# Side-chain choices in an antibody Fv designed against a NifU domain protein

The target is the NIF system FeS cluster assembly NifU C-terminal domain-containing protein.

Target sequence: MTSEELKEKVLNALDEIRPFLQSDGGDISLLSIEDDKLVKVQLQGACVGCSVNQMTLKSGVEMTIKKHAPQIEKVINIEA

Starting antibody Fv: VH: QITLKESGPTLVKPTQTLTLTCTFSGFSLSTYGIHVSWIRQPPGKALEWLASILSRGVKYYNPSLKSRLTVTKDTSKNQVVLTMTNMDPVDTATYYCARGDFLALDYWGQGTLVTVSS VL: DIQMTQSPSSLSTSVGDRVTITCRASQDINSFFAWYQQKPGKAPKLLIYDATSLQSGVASRFSGSGSGTDFTFTISSLQPEDVATYFCQQNFEFPETFGQGTKLEIK

Computed backbone of the complex, before any changes:
């Protein structure tokens, strides 16, 4: 698998999650994929009045990325 | 209103190639975060996921059928096409296309029964 | 591959009864889990996603619970229109897999 193919899989995972985050006033962006194993993302915005558990959303991001790209070993959020 | 509809032959002979088309409306596969999946159900049996195609064009196939499956999309026609080679009587099933996101398959077509026999 | 095992395979109860159907995953799938209803000759209909969340337009008598490996689907008061086969699904990893189904009938 090429690095470009890996990036497209990670981007597809974020595309699935982003509309859900945006409906709650949030967003997510891809910062980098390092060594084909570490994904750095940035969660943005605040979920004011949101009923969804923020820990569930963070777990959902990592699990969705790993579903699409099983070779990814870790996903970390870089705070703004 | 979101709808999907499967079309293609209902009778196929063994060894032939099946081509099914999913035509949908009320959404676009150019919308990020949406995918279209093909799922089949042999008579009286469980649903089996076959393939998915995502808005960026990434494709996923069931490993047990991977060598026989091809999925493509035509965004200008709102269509997704499944091709399955070397059909066998055990492939007799109702074939569905469905729309989904990371949560679930929220809209399904009515399905089309494909019978594989001599 | 993740195997999804439903119990029971069939169930016959009376209108107004509480119905419970279970599904077990062969590994931890967190809450990446859905329930579908399929009436004869029809496509599946999504009832519950994310293990516990009720799909829009679905009657409130339907509910889901559980996480990890053990999941439960409940109909609080069975109605005649609930005669169907019910399927669970994991969407934690590819290939996405379904349970074998539970056929629900009214006595």
């Amino acid at each position: 698998m090429t690095s470009e193919e890996l990036k497209e899989k990670v981007l597809n995972a974020l595309d699935e999650i982003r509309p859900f985050l945006q409906s709650d006033g949030g967003d997510i962006s891809l910062l980098s994929i390092e060594d084909d194993k570490l994904v750095k993302v940035q969660l943005q915005g605040a979920c004011v009045g949101c009923s969804v558990n923020q820990m569930t959303l963070k777990s959902g991001v990592e699990m969705t990325i790993k579903k699409h790209a099983p070779q990814i070993e870790k996903v970390i959020n870089i705070e703004a | 209103q979101i709808t999907l509809k499967e079309s293609g032959p209902t009778l196929v002979k063994p060894t032939q190639t099946l081509t099914l088309t999913c035509t949908f409306s009320g959404f676009s596969l150019s919308t990020y975060g949406i995918h279209v999946s093909w799922i089949r159900q042999p008579p009286g049996k469980a649903l089996e996921w076959l393939a998915s195609i995502l808005s960026r064009g990434v494709k996923y196939y069931n490993p047990s059928l991977k060598s026989r499956l091809t999925v493509t999309k035509d965004t200008s026609k709102n269509q997704v096409v499944l091709t399955m080679t070397n059909m066998d009587p055990v492939d007799t099933a109702t074939y569905y296309c469905a729309r989904g996101d990371f949560l679930a398959l929220d809209y399904w077509g009515q399905g089309t029964l494909v019978t594989v026999s001599s | 591959d993740i195997q999804m095992t439903q119990s029971p395979s069939s169930l016959s109860t009376s209108v107004g009864d509480r119905v419970t159907i279970t599904c077990r995953a062969s590994q931890d799938i967190n809450s990446f889990f859905a329930w579908y209803q399929q009436k004869p000759g029809k496509a599946p209909k999504l009832l519950i996603y994310d293990a516990t969340s009720l799909q829009s337009g679905v009657a409130s008598r339907f509910s889901g619970s559980g996480s990890g490996t053990d999941f439960t689907f409940t109909i609080s008061s069975l109605q005649p229109e609930d005669v169907a086969t019910y399927f669970c699904q994991q969407n934690f990893e590819f290939p996405e897999t379904f349970g074998q189904g539970t056929k629900l009938e009214i006595k």

All structures here are predicted, and the binding outcomes are computed from them rather than measured.

## The heavy-chain loops along the target's helices

The first mutant has lysine in place of H:Arg56, and its predicted binding is weaker than that of the starting design. (H: and L: mark the antibody's heavy and light chains, each numbered sequentially; target residues have no prefix.) The arginine, in CDR-H2, lies against Leu11 and Asn12 and forms a salt bridge with Asp15. Lysine keeps the positive charge, yet the mutant cannot be placed reliably on the target. Charge alone therefore seems insufficient here, and the starting design remains the current lead.

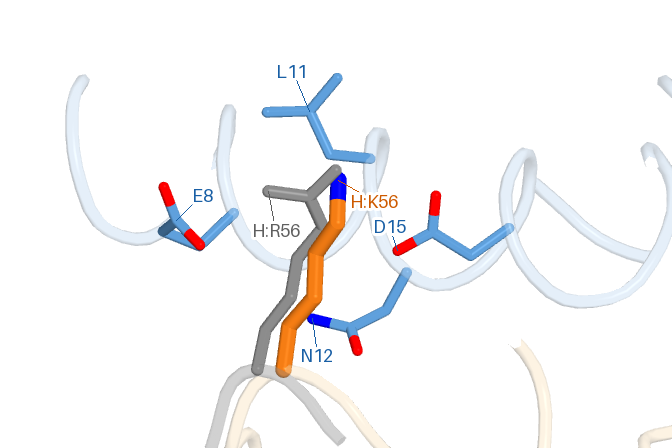
Lysine (orange) in place of H:Arg56 (gray), overlaid on the earlier design's pose, with target Glu8, Leu11, Asn12 and Asp15 in blue. The close-ups each come from a single predicted structure, whose polar contacts are dashed; the text goes by what most predictions agree on, which may be fewer bonds.

Aspartate in place of H:Gly33, in CDR-H1, is predicted to destabilize the complex. The glycine only grazes Asp15 and Glu16, and the mutant yields no trustworthy model of the new contacts. A carboxylate beside these acidic target residues would plausibly be repelled. Glycine stays.

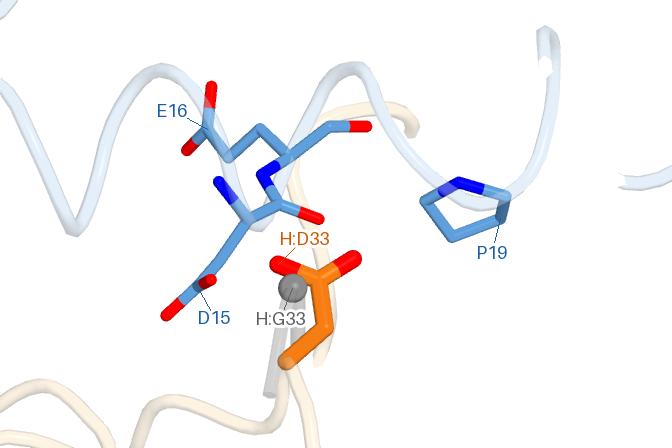
Aspartate in place of H:Gly33, with target Asp15, Glu16 and Pro19.

With leucine in place of H:Phe102, in CDR-H3, predicted affinity increases. The phenylalanine rests against Glu16, Ile17 and Phe20, whereas leucine contacts Phe20 and Thr64. Its neighbor H:Leu103 now reaches Phe20 as well. A branched aliphatic side chain may fit between these target residues more easily than a rigid ring, letting the loop settle around Phe20. This mutant becomes the current lead.

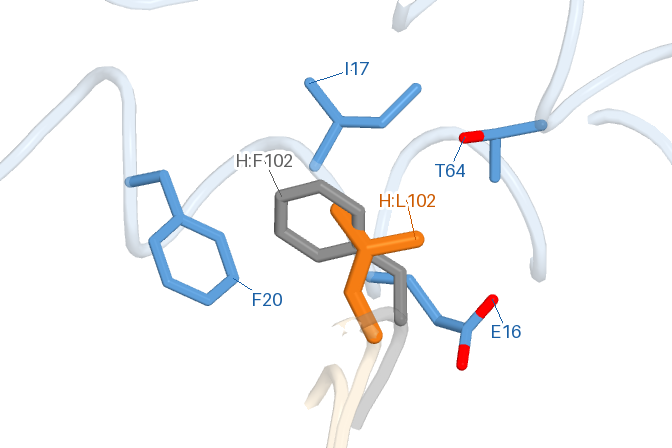
Leucine in place of H:Phe102, with target Glu16, Ile17, Phe20 and Thr64.

Histidine in place of H:Arg56 brings a large predicted loss. In the current lead, arginine lies along Leu11, Asn12 and Asp15 and pairs with the aspartate's charge. The mutant has no dependable bound model, but histidine is shorter and mostly neutral at physiological pH, so it probably cannot replace that salt bridge. The edit is dropped.

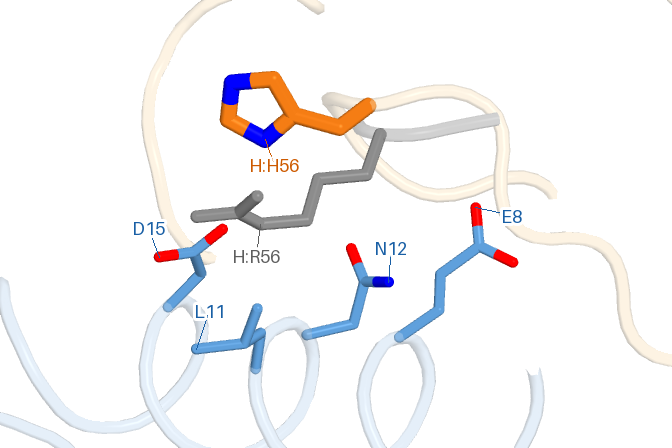
Histidine in place of H:Arg56, with target Glu8, Leu11, Asn12 and Asp15.

Alanine in place of H:Gly33 leaves predicted binding about the same. Where glycine skims Asp15 and Glu16, alanine touches Pro19. The adjacent H:Tyr32 also gains hydrogen bonds to Asp15 and Arg18 and packs against Arg18. There appears to be room for a methyl group, but the added contacts bring no clear benefit, and the current lead keeps glycine.

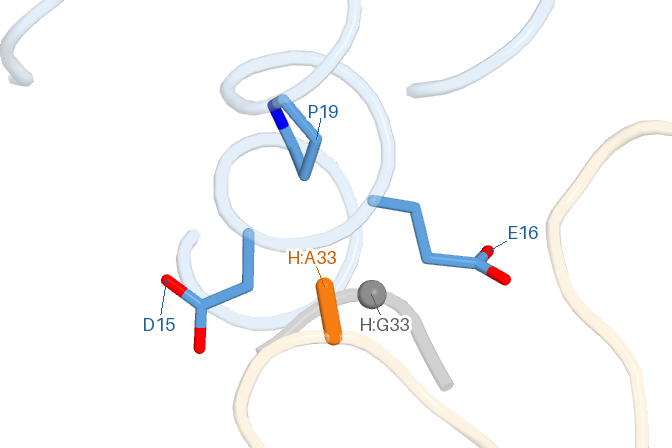
Alanine in place of H:Gly33, with target Asp15, Glu16 and Pro19.

The mutant with asparagine in place of H:Arg56 scores far below the current lead and is set aside. Its position on the target is uncertain, so any explanation rests on chemistry. A short, neutral amide can form hydrogen bonds, but it offers neither a charge for Asp15 nor a long chain to lay across Leu11 and Asn12.

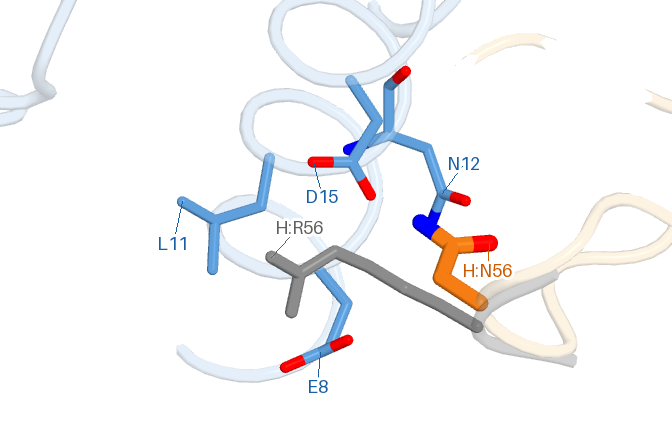
Asparagine in place of H:Arg56, overlaid on the earlier design's pose, with target Glu8, Leu11, Asn12 and Asp15.

## The light chain at Met63

Tryptophan in place of L:Phe32, in CDR-L1, makes no appreciable difference to predicted affinity. Either ring sits against Met63, whose flexible, sulfur-containing side chain is a common partner for aromatics. Elsewhere in the model, H:Arg56 gains a salt bridge with Glu8, without a net advantage. The smaller ring seems to cover the methionine adequately, and phenylalanine is retained.

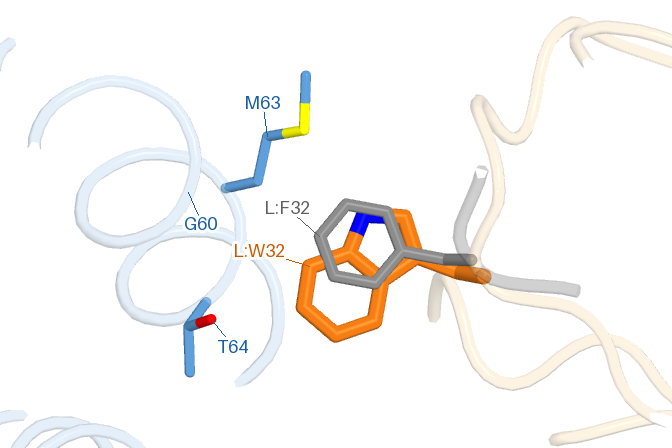
Tryptophan in place of L:Phe32, with target Gly60, Met63 and Thr64.

## The helical face from Glu8 to Phe20

Lysine in place of H:Arg56, now in the design carrying H:Leu102, makes predicted binding much weaker. Again no reliable complex emerges to compare with arginine's contacts at Leu11, Asn12 and Asp15. Arginine's flat guanidinium group reaches farther than lysine's ammonium group and can donate hydrogen bonds over a broader edge, which may be what this site requires. Arginine stays.

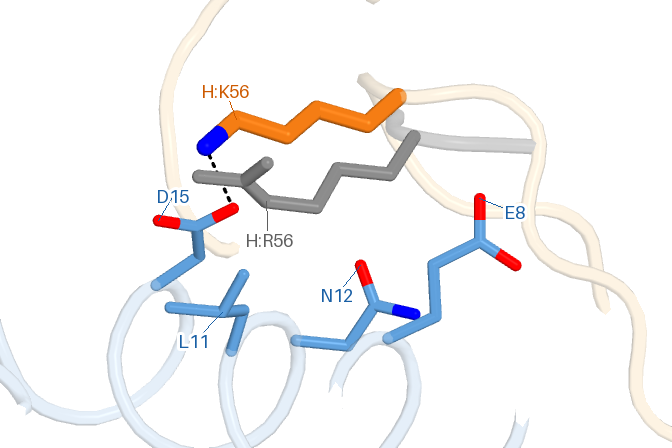
Lysine in place of H:Arg56, with target Glu8, Leu11, Asn12 and Asp15.

Glutamine in place of H:Tyr32, in CDR-H1, is predicted to stabilize the complex. The tyrosine packs only against Asp15. Glutamine keeps that contact, extends to Arg18 and Pro19, and forms a hydrogen bond with Arg18. A slender, flexible amide probably follows this charged stretch of helix better than a bulky ring does. The edit joins H:Leu102 in the current lead.

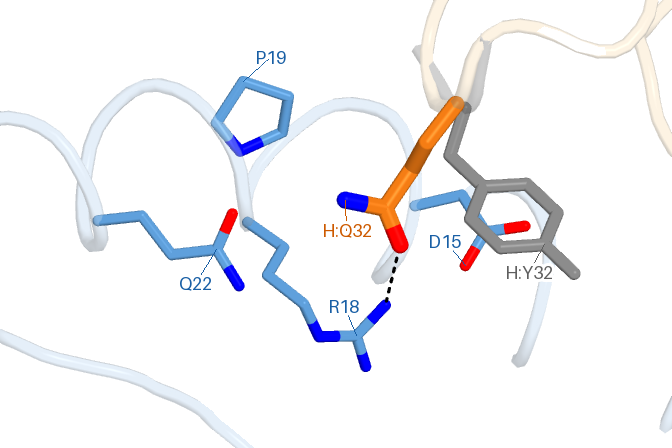
Glutamine in place of H:Tyr32, with target Asp15, Arg18, Pro19 and Gln22.

With serine in place of H:Asp101, in CDR-H3, predicted affinity decreases. The aspartate makes only glancing contact with Glu16 and Phe20, and serine only with Glu16, while H:Tyr60 gains a hydrogen bond to the backbone of His68. These contacts do not explain the loss. The aspartate may help shape its own loop, and it is kept.

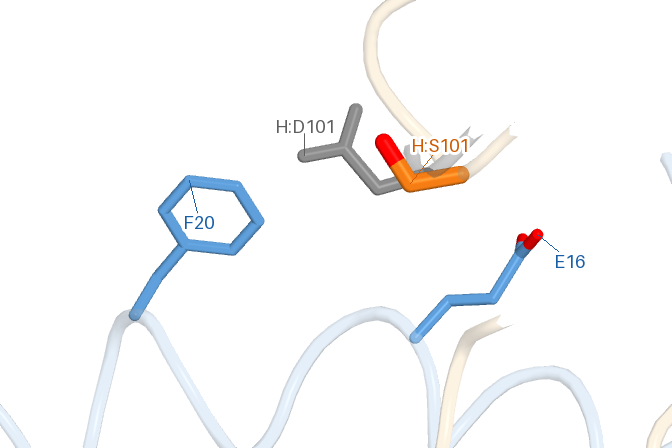
Serine in place of H:Asp101, with target Glu16 and Phe20.

Tyrosine in place of H:Gly33 produces a large predicted loss. Unlike glycine, which hardly reaches the target, the ring covers Asp15, Arg18 and Pro19, but H:Gln32 loses its packing against those very residues. New hydrogen bonds from H:His35 to Glu16 and from H:Tyr60 to the His68 backbone do not compensate. The tyrosine appears to crowd out its neighbor, and it is not carried forward. Together with the aspartate and alanine mutants, this suggests that the position suits a small, uncharged residue.

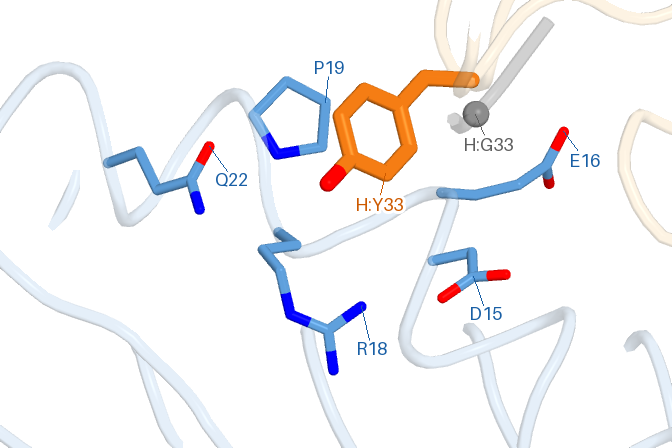
Tyrosine in place of H:Gly33, with target Asp15, Glu16, Arg18, Pro19 and Gln22.

Tyrosine in place of H:Leu102 is predicted to destabilize the complex severely. In the current lead, leucine nestles against Glu16, Phe20 and Thr64. Tyrosine retains Glu16 and Phe20 but misses Thr64, and backbone hydrogen bonds gained between H:Arg56 and Asn12 and between H:Tyr60 and His68 fail to offset the change. Both phenylalanine and tyrosine lack the Thr64 contact and score below leucine, which points to a site better shaped for an aliphatic side chain. Leucine remains.

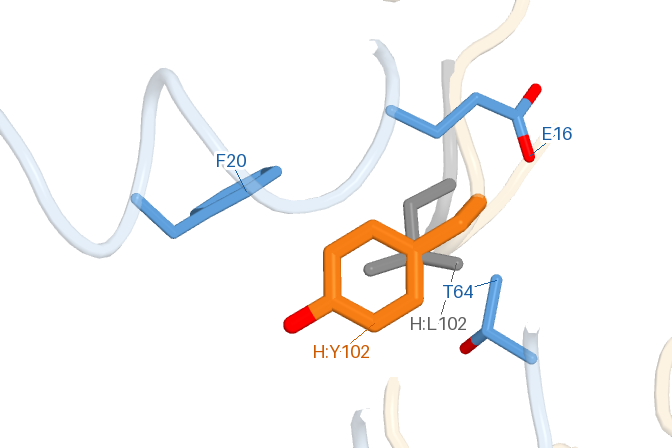
Tyrosine in place of H:Leu102, with target Glu16, Phe20 and Thr64.

## The light chain at Lys67

The mutant with proline in place of L:Asn91, in CDR-L3, scores below the current lead. Both residues form a backbone hydrogen bond with Lys67, and the mutant adds backbone hydrogen bonds between H:Tyr60 and His68 and between H:Leu102 and Glu16. The contacts thus give no reason for the predicted loss. Proline restricts the backbone and removes an amide hydrogen, so it may strain the loop. Asparagine is kept.

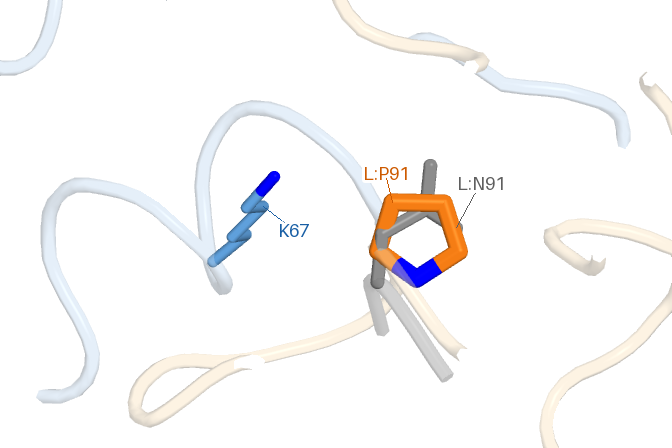
Proline in place of L:Asn91, with target Lys67.

## The heavy chain around Asn12, Phe20 and His68

Tyrosine in place of H:Leu54, in CDR-H2, gives a large predicted gain. Leucine contacts only Asn12, whereas tyrosine spans Asn12, Glu16 and His68, linking separate helical segments of the target. H:Tyr60 gains a hydrogen bond to the His68 backbone and H:Leu102 a backbone hydrogen bond to Glu16, while H:Arg56 loses its packing against Asp15 but keeps the salt bridge. Those same hydrogen bonds also appear in the lower-scoring proline mutant, so the likelier cause is the ring itself, whose reach and polar tip suit this polar surface. This mutant becomes the current lead.

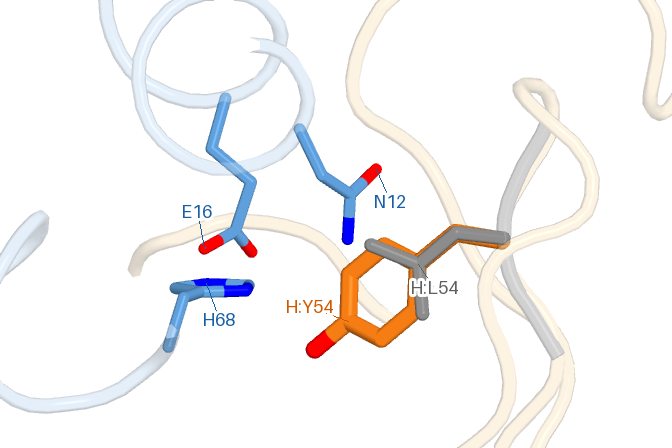
Tyrosine in place of H:Leu54, with target Asn12, Glu16 and His68.

With phenylalanine in place of H:Leu103, in CDR-H3, predicted binding is essentially unchanged. Each side chain leans on Phe20, and the ring finds no new partner. Hydrophobic contact of either shape seems to serve here, in contrast to the more selective position next door. The current lead retains leucine.

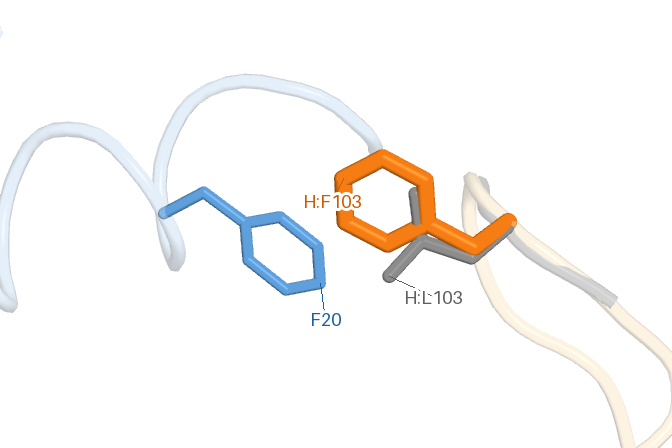
Phenylalanine in place of H:Leu103, with target Phe20.

When asparagine is put in place of H:Arg56 in the design carrying H:Tyr54, predicted affinity decreases. Here arginine forms salt bridges with Glu8 and Asp15 while lying across Leu11 and Asn12. This time the mutant's contacts can be read: asparagine touches Asn12 and hydrogen-bonds to it, but the salt bridges and the Leu11 contact disappear, as does the bond from H:Tyr60 to the His68 backbone. The penalty is milder than for the earlier asparagine mutant, perhaps because the rest of the interface now holds the complex in position. Arginine is retained.

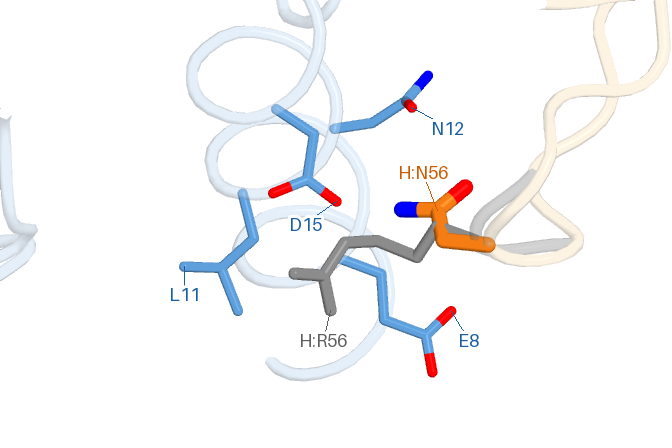
Asparagine in place of H:Arg56, with target Glu8, Leu11, Asn12 and Asp15.

## The interface as a whole

The best design of the series has glutamine in place of H:Tyr32, tyrosine in place of H:Leu54 and leucine in place of H:Phe102. Its predicted binding is much stronger than that of the starting design, and its interface is modelled with confidence.

Final sequence: VH: QITLKESGPTLVKPTQTLTLTCTFSGFSLSTQGIHVSWIRQPPGKALEWLASIYSRGVKYYNPSLKSRLTVTKDTSKNQVVLTMTNMDPVDTATYYCARGDLLALDYWGQGTLVTVSS VL: DIQMTQSPSSLSTSVGDRVTITCRASQDINSFFAWYQQKPGKAPKLLIYDATSLQSGVASRFSGSGSGTDFTFTISSLQPEDVATYFCQQNFEFPETFGQGTKLEIK

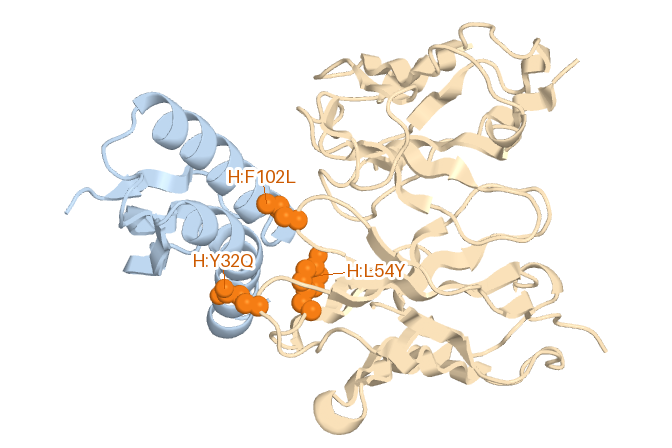
The whole final complex, with the target in pale blue, the antibody in pale orange and the side chains that differ from the start as orange spheres.

The predictions favor a binder whose CDR-H2 combines charge with reach. H:Arg56 pairs with the target's Glu8 and Asp15, H:Tyr54 bridges from Asn12 and Glu16 to His68, and H:Val58 and H:Tyr60 pack nearby. In CDR-H1, the flexible, polar H:Gln32 suits Asp15, Arg18 and Pro19, with a small, uncharged residue beside it. In CDR-H3, the aliphatic H:Leu102 fits between Glu16, Phe20 and Thr64, while either leucine or phenylalanine at the next position covers Phe20.

The light chain meets Met63 with the aromatic L:Phe32 and L:Phe92, alongside L:Asn30. It holds Lys67 through the backbone of L:Asn91, the ring of L:Phe94 and a salt bridge from L:Glu96, although most of these residues are untested by any edit.

The predictions disfavor lysine, histidine or asparagine in place of H:Arg56, an acidic or bulky residue in place of H:Gly33, and an aromatic ring in place of H:Leu102. They also disfavor serine in place of H:Asp101 and proline in place of L:Asn91, where a side chain with little direct contact may still matter to the shape of its loop.